Side-chain swaps in a minibinder against a DUF2695 domain-containing protein

The starting design was an 80-residue helical minibinder, modelled against a DUF2695 domain-containing protein from Gammaproteobacteria. All structures and binding effects described here were predicted by computation, and none was measured in a laboratory.

Target sequence: MASKEEKRRRAALVQAIVAEDTKKAIEEMPISLVHLGQLFDHLDEQVENGCDHTPRITTAFLTSNNLSHDSILPWLQEQGGFCDCEILANVEEIWESEISKNT

Starting binder sequence: SEELRIIMLDLFRKVEPAISPEVLATMEKAESGEITLSDAEMRFYITYLYRVLMRMENPGELERQRERRRERRRGGLNNQ

The two are predicted to dock like this:
Amino acid sequence: MASKEEKRRRAALVQAIVAEDTKKAIEEMPISLVHLGQLFDHLDEQVENGCDHTPRITTAFLTSNNLSHDSILPWLQEQGGFCDCEILANVEEIWESEISKNT
Amino acid sequence: SEELRIIMLDLFRKVEPAISPEVLATMEKAESGEITLSDAEMRFYITYLYRVLMRMENPGELERQRERRRERRRGGLNNQ
Repeated sequence: MASKEEKRRRAALVQAIVAEDTKKAIEEMPISLVHLGQLFDHLDEQVENGCDHTPRITTAFLTSNNLSHDSILPWLQEQGGFCDCEILANVEEIWESEISKNT
Repeated sequence: SEELRIIMLDLFRKVEPAISPEVLATMEKAESGEITLSDAEMRFYITYLYRVLMRMENPGELERQRERRRERRRGGLNNQ
């Protein structure tokens, strides 16, 4: 088992990795903050019916709004959004962080 | 590197029931040695798994955000 000092160092490394990945995600965002917020509202309603661990609901949203699947779905996956519930959980945090910075 | 792999797999074991089937399959293959992830890939999975762990450790925060959105939608029906 790892020592307390080793666990703290690993936790710090993890946090540095996460911070860098979040910064990159914001710089490369291929969808407007408006559309992303609309997606979250849509997911919040539809995920109540259950998540099948695919991005089915998100994909339908992109189609309905004539948004690029080829750029947006990979970006969501890069943020850890492999399914509708993960998109809502992981990507909304990034969106909220970006909105807060620009007050 | 081996340190990134240790960290990634430690996170995986903590969050296993809460991740998507695609990520679960990838982590199982990496654990067994069926695949070898690059350092970039391991950094990606570390970020993903850490975020899942934080949600598990802070279960009320995401739900409060969802409740606020629901209330705004219902209030919006009476707006304008």

Binder helix 3 lay across target V14, I17 and V18 and formed hydrogen bonds to target D21, T22, Q79, E86 and N90. The arginines of helix 4 faced an acidic surface comprising target D44, E45, E48 and E92. Helix 1 met target R9 and R10, while binder P21 and V23 rested on target H53 and F82, respectively. Each mutant was made from, and compared with, the best design so far, termed the incumbent.

F44→Y + Y50→M + R66→M was predicted to bind more weakly. Binder Y44 kept target E78 but lost F82, and M50 covered target V14 and V18 as the tyrosine had. The uncharged M66 gave up a salt bridge to target D44 and lay against L88 instead. That lost charge pair may have contributed, although binder R70 took over the pairing with target D44.

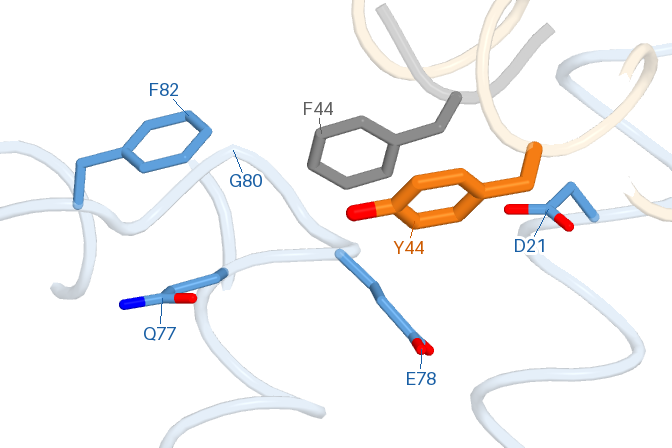
F44→Y near target E78, G80 and F82, with the old side chain in gray, the new one in orange and target residues in blue. Each close-up shows one of several predicted models, with close polar atoms joined by dashes; the text goes by what most predictions agree on, which may be fewer bonds.

With R43→Y + R51→A + R55→S, predicted affinity fell sharply. Binder Y43 stayed on target I17 without the salt bridges to E20 and D21. The short A51 and S55 lost the arginines' hydrogen bonds to target T22, N90 and the Q79 backbone. The binder also shifted, suggesting that these long polar side chains had together held helix 3 in register.

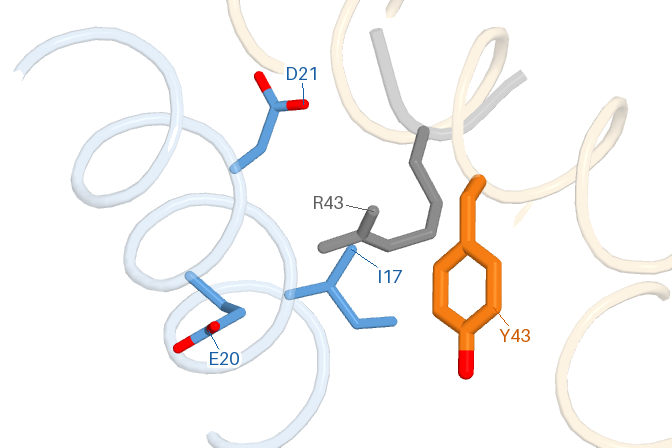
R43→Y beside target I17, E20 and D21.

F44→M + L62→Y left predicted affinity about the same and was not kept. Binder M44 retained target E78 but not F82, and Y62 sat on target A89 as the leucine had. An aromatic ring at binder position 44 therefore appeared dispensable, at least alongside Y62.

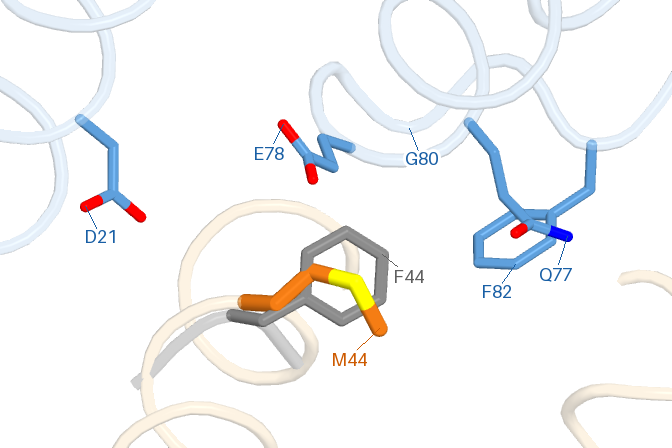
F44→M near target E78, G80 and F82.

V23→S + I46→W + R55→L was a far poorer predicted binder. Binder V23 had contacted target F82, I46 had met target V14 and I17, and R55 had engaged target A89 and N90. The mutant could not be placed reliably, so crowding by the tryptophan and loss of the arginine's hydrogen bond remained only possible explanations.

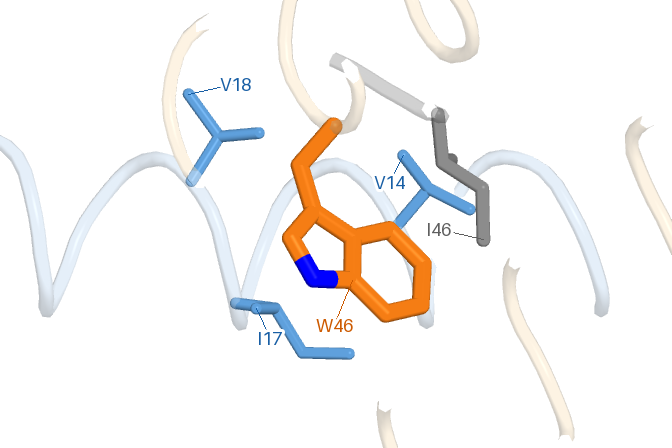
I46→W with target V14, I17 and V18.

I6→E + V23→L was predicted to be tolerated, with no clear gain, and the incumbent stayed. Binder E6 formed a salt bridge with target R10, which the isoleucine had only grazed, while L23 lost the valine's contact with target F82. The effects may have cancelled, or each may have been small.

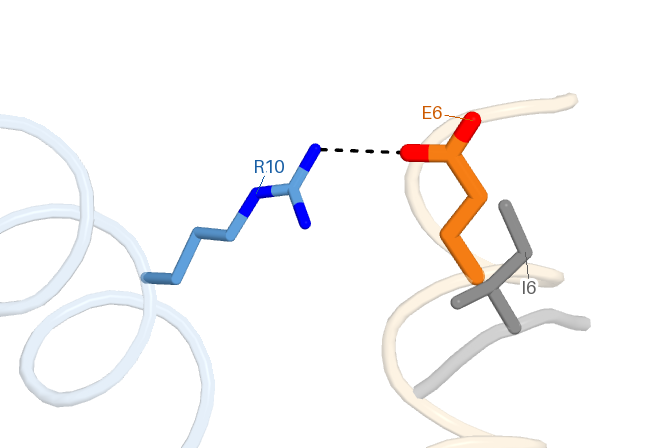
I6→E beside target R10.

Predicted affinity for I7→Y + T47→F + R70→H was much lower. In the incumbent, binder I7 lay on target R10, R70 paired with target E48, and T47 fitted against target V18 while hydrogen bonding to D21. No dependable binding arrangement emerged for the mutant. Phenylalanine, being bulky and lacking a hydroxyl, plausibly suited the threonine's site poorly, but its effect was not isolated.

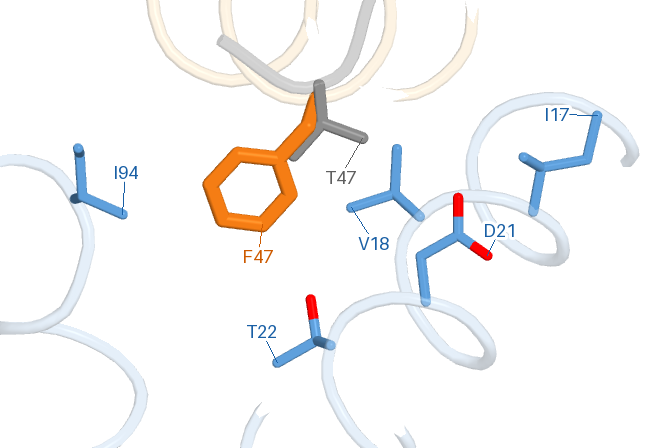
T47→F with target V18, D21, T22 and I94.

I6→E + R43→S made little difference to predicted affinity and was set aside. Binder E6 only brushed target R10 this time, much like the isoleucine. S43 lost the salt bridges to target E20 and D21 and most of the contact with I17. Binder R43 thus seemed to contribute little, which pointed to R51→A or R55→S as the likelier source of the earlier loss.

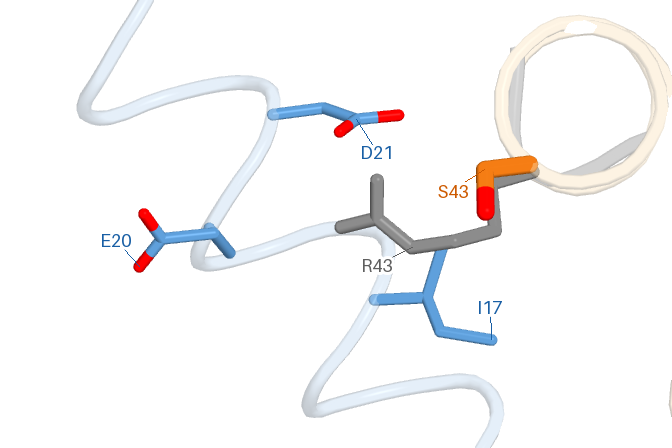
R43→S beside target I17, E20 and D21.

E22→Q + A25→P + E61→A was predicted to bind more tightly and became the incumbent. Where binder E22 had scarcely reached target F82, Q22 lay against it and hydrogen bonded to the target H53 backbone, perhaps because an amide can donate a hydrogen bond and is easier to bury than a carboxylate. Binder positions 25 and 61 made no lasting target contact before or after. Elsewhere, binder R72 gained salt bridges to target E92 and E96, while R70 lost target E48.

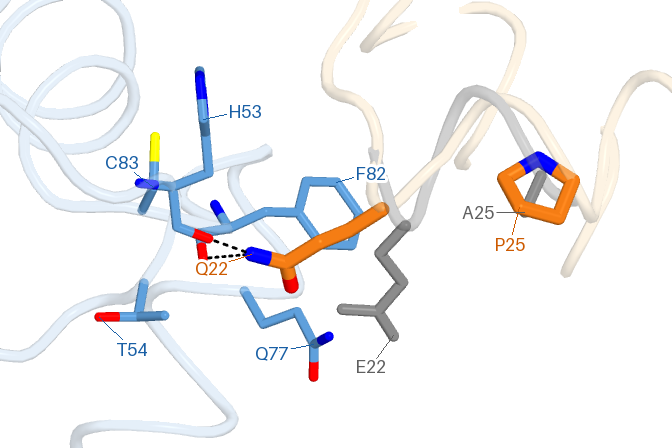
E22→Q + A25→P near target H53, F82 and C83.

T47→W + R73→Y was predicted to be severely damaging. Binder W47 reached target I94 and W95 and exchanged the hydrogen bond to D21 for one to T22, but binder R51 lost its bond to the target Q79 backbone. Y73 gave up salt bridges to target D41 and D44. The indole's wider contact apparently could not offset the lost polar interactions.

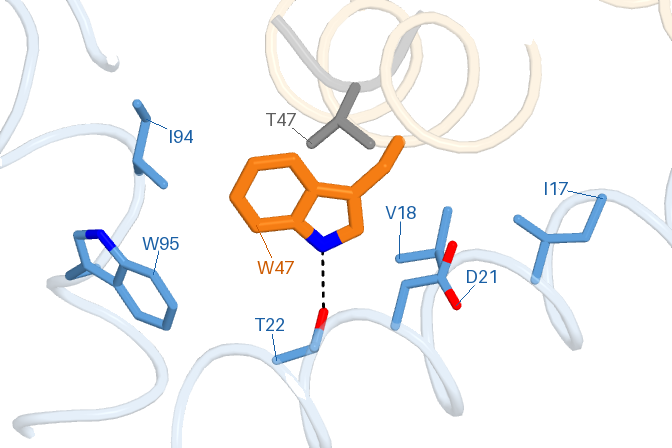
T47→W among target V18, D21, T22, I94 and W95.

Predicted affinity fell with P25→E + Q65→R. Binder R65 kept the hydrogen bond to the target A89 backbone and added contact with E93 and E96, but binder R72 lost its salt bridge to target E92. Position 25 remained clear of the target, yet binder Q22 lost its bond to target H53, possibly because the proline had helped shape the preceding loop.

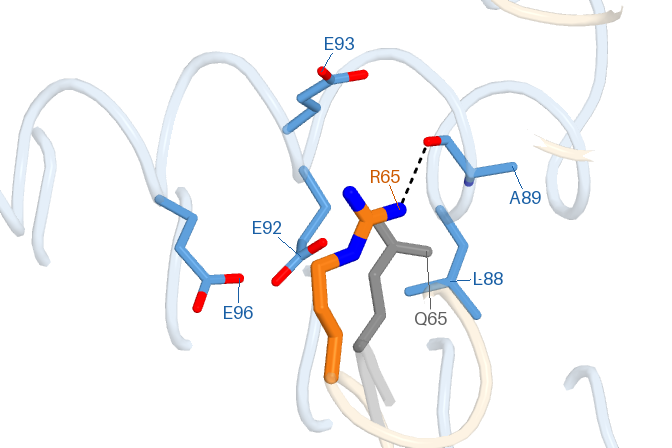
Q65→R near target A89, E92, E93 and E96.

Y48→Q + R69→Y + R72→T gave a poorer predicted binder. Binder Q48 still touched target G80 but lost F82 and the hydrogen bond to E86. Y69 lay on target W95, and T72 made no stable contact. The arginines' salt bridges to target D44, E92 and E96 were gone, a likely cost on so acidic a surface.

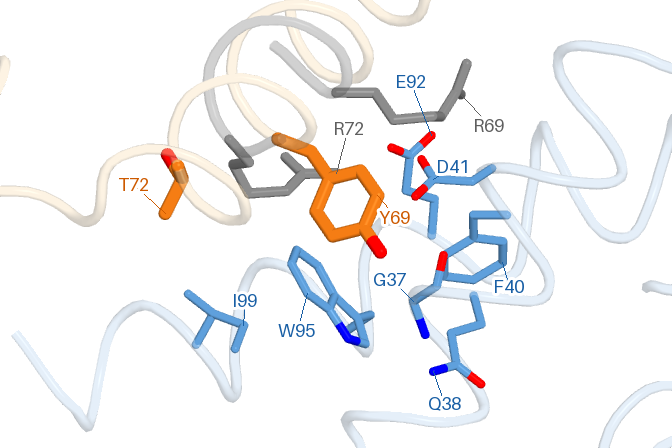
R69→Y + R72→T near target F40, D41, E92 and W95.

With E2→R + E63→R, predicted affinity rose, and both swaps were carried forward. Neither position held a target contact before or after, so direct interactions did not explain the gain. Binder R70 and R73 gained salt bridges to target D44 and E45, respectively, while R66 lost its own to target D44. A more positive binder may have better complemented the acidic surface.

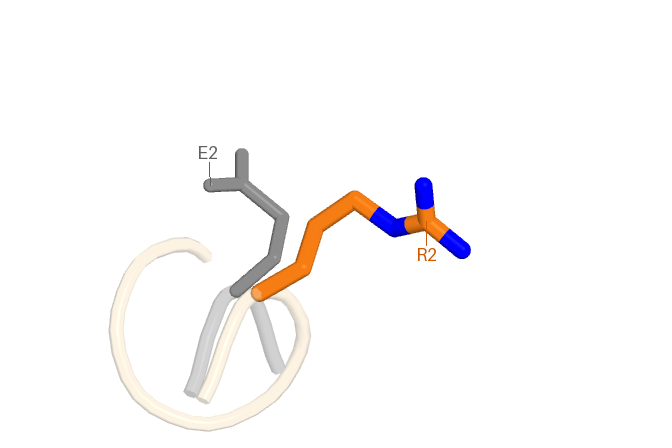
E2→R, with no target residue near enough to be shown.

R66→K + R68→F was predicted to bind more weakly than this incumbent. Binder K66 lay on target D44, which the arginine had only skimmed, and paired with target E48. However, F68 lost the salt bridge to target E96, and binder Q65 lost hydrogen bonds to target E92 and the L88 backbone. These losses presumably outweighed the lysine's new contacts.

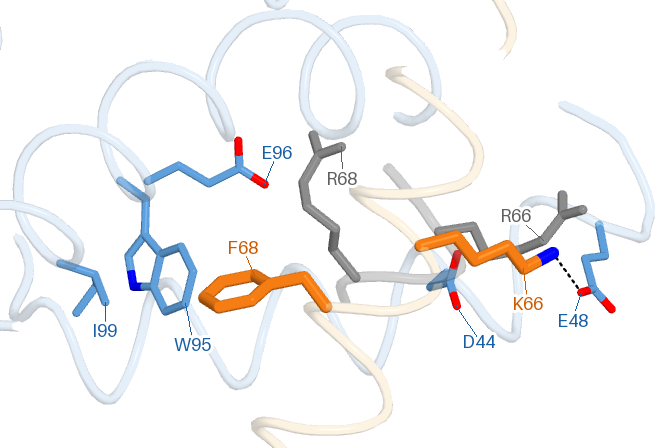
R66→K + R68→F near target D44, E48 and E96.

For E3→S + R55→F + R66→L, predicted affinity fell steeply. Binder S3 lost the salt bridge to target R9, and F55 stayed on target A89 without the hydrogen bond to N90. L66 settled on target L88, while binder Q65 lost its bonds to the target L88 and A89 backbone. Nonpolar contact seemed a poor substitute for this polar network.

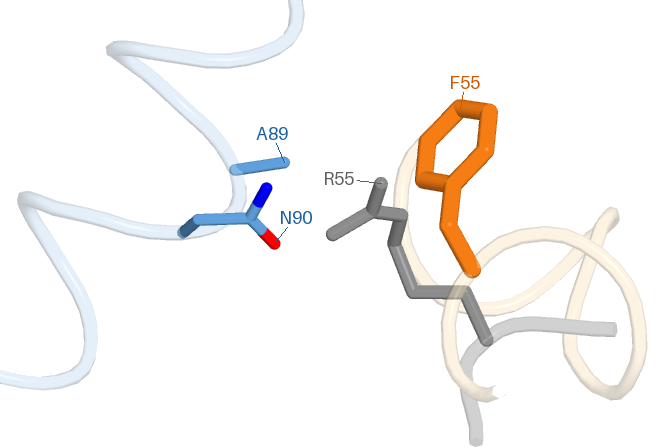
R55→F beside target A89 and N90.

P17→T + S20→H was a better predicted binder and replaced the incumbent. Binder S20 had made only glancing contact with target F82 and E86. H20 nestled among target H53, F82, C83 and E86 and hydrogen bonded to the H53 backbone, as binder Q22 ceased to do so. The polar ring probably filled space that serine left empty. Position 17 stayed off the target, though removing its proline may have helped the loop adjust.

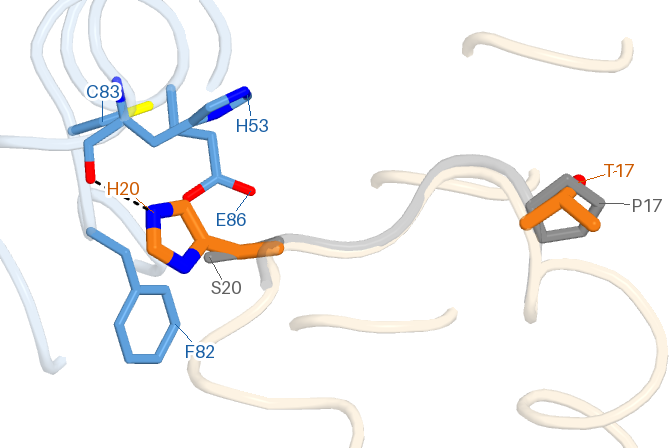
P17→T + S20→H with target H53, F82, C83 and E86.

E3→I + R66→H had lower predicted affinity. Binder I3 replaced salt bridges to target R9 and R10 with nonpolar contact on R10 and L13. H66 hydrogen bonded to target D44, which the arginine had hardly touched, while binder R70 lost its salt bridge there. Lost charge pairing at either site could have been responsible.

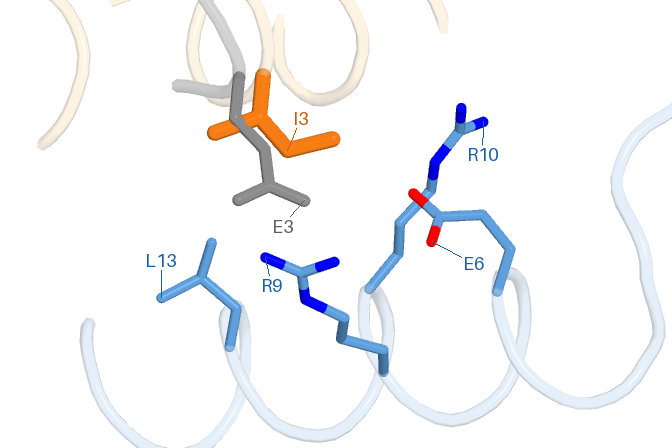
E3→I beside target R9, R10 and L13.

Q22→W + Q65→A was predicted to be damaging. Binder W22 rested on target F82, as the glutamine had. A65 could not reproduce the amide's hydrogen bonds to target E92 and the backbone of L88 and A89, which made it the likelier cause, although it was not tested alone.

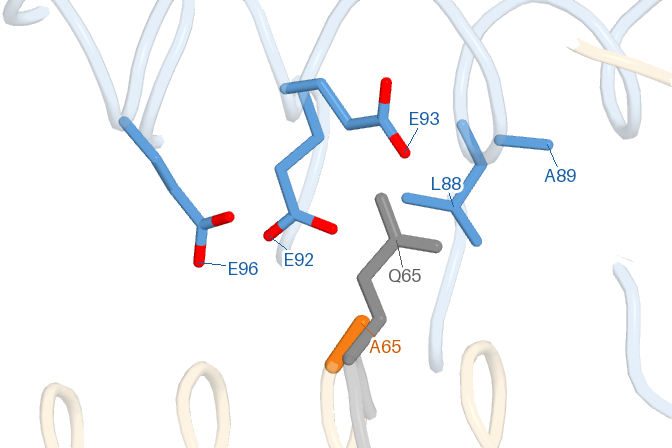
Q65→A near target L88, A89 and E92.

F44→W + Y48→F was predicted to bind far more weakly. Binder W44 kept target E78 and F82 and added a hydrogen bond to the E78 backbone. F48 kept target G80 and F82 but lost E86, and binder H20 lost its bond to target H53 and its contact with C83. Both replacements of binder Y48 had removed the bond to target E86, suggesting that the hydroxyl mattered, though the tryptophan's bulk may also have disturbed the site.

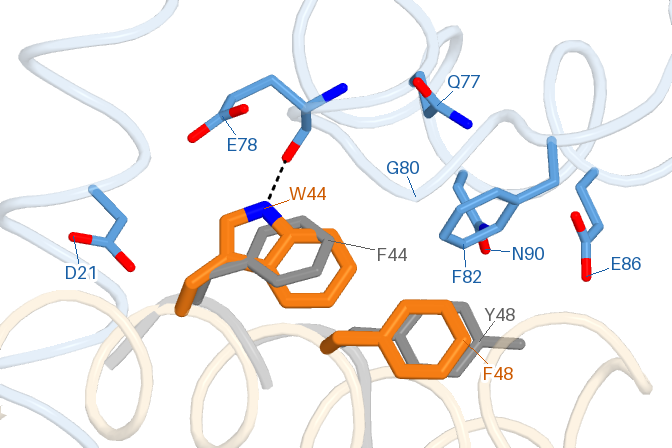
F44→W + Y48→F near target E78, G80, F82 and E86.

The best design overall carried E2→R + P17→T + S20→H + E22→Q + A25→P + E61→A + E63→R. Its predicted affinity was far higher than that of the starting design, and its interface was modelled with confidence.

Final binder sequence: SRELRIIMLDLFRKVETAIHPQVLPTMEKAESGEITLSDAEMRFYITYLYRVLMRMENPGALRRQRERRRERRRGGLNNQ

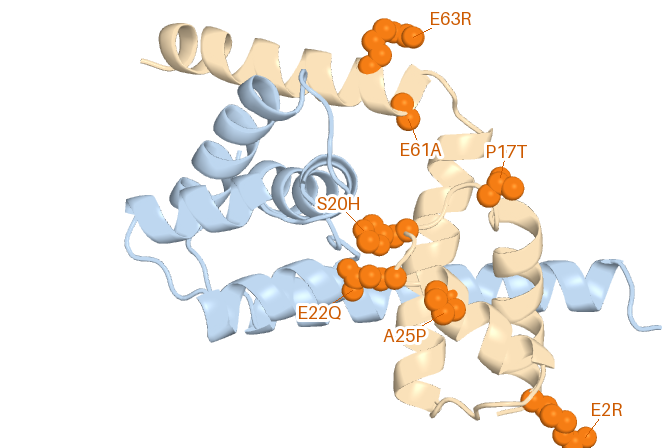
The final complex, with the target in pale blue, the binder in pale orange and side chains that differ from the start as orange spheres.

Because swaps were always made in groups, preferences at single positions remained inferences. The predictions favored an unchanged helix 3, with binder I46 and Y50 covering target V14, I17 and V18, a small polar T47 at target D21, and the Y48 hydroxyl at target E86. Long hydrogen-bond donors at binder R51 and R55 reached target T22, Q79 and N90. Around target H53 and F82, the predictions favored a polar ring at binder position 20 and a neutral amide at 22, with proline at 25.

Elsewhere they favored complementary charge and hydrogen bonding: an acidic binder E3 against target R9 and R10, the Q65 amide on the target L88 and A89 backbone, and arginines at binder 68, 69, 70, 72 and 73 facing the acidic surface. Binder R43 and F44 accepted serine and methionine, respectively, whereas every mutant that replaced R66 was a poorer predicted binder. The predictions argued against large aromatic residues at binder position 47, and against trading the polar contacts at 48, 51, 55 and along helix 4 for shorter or more hydrophobic side chains.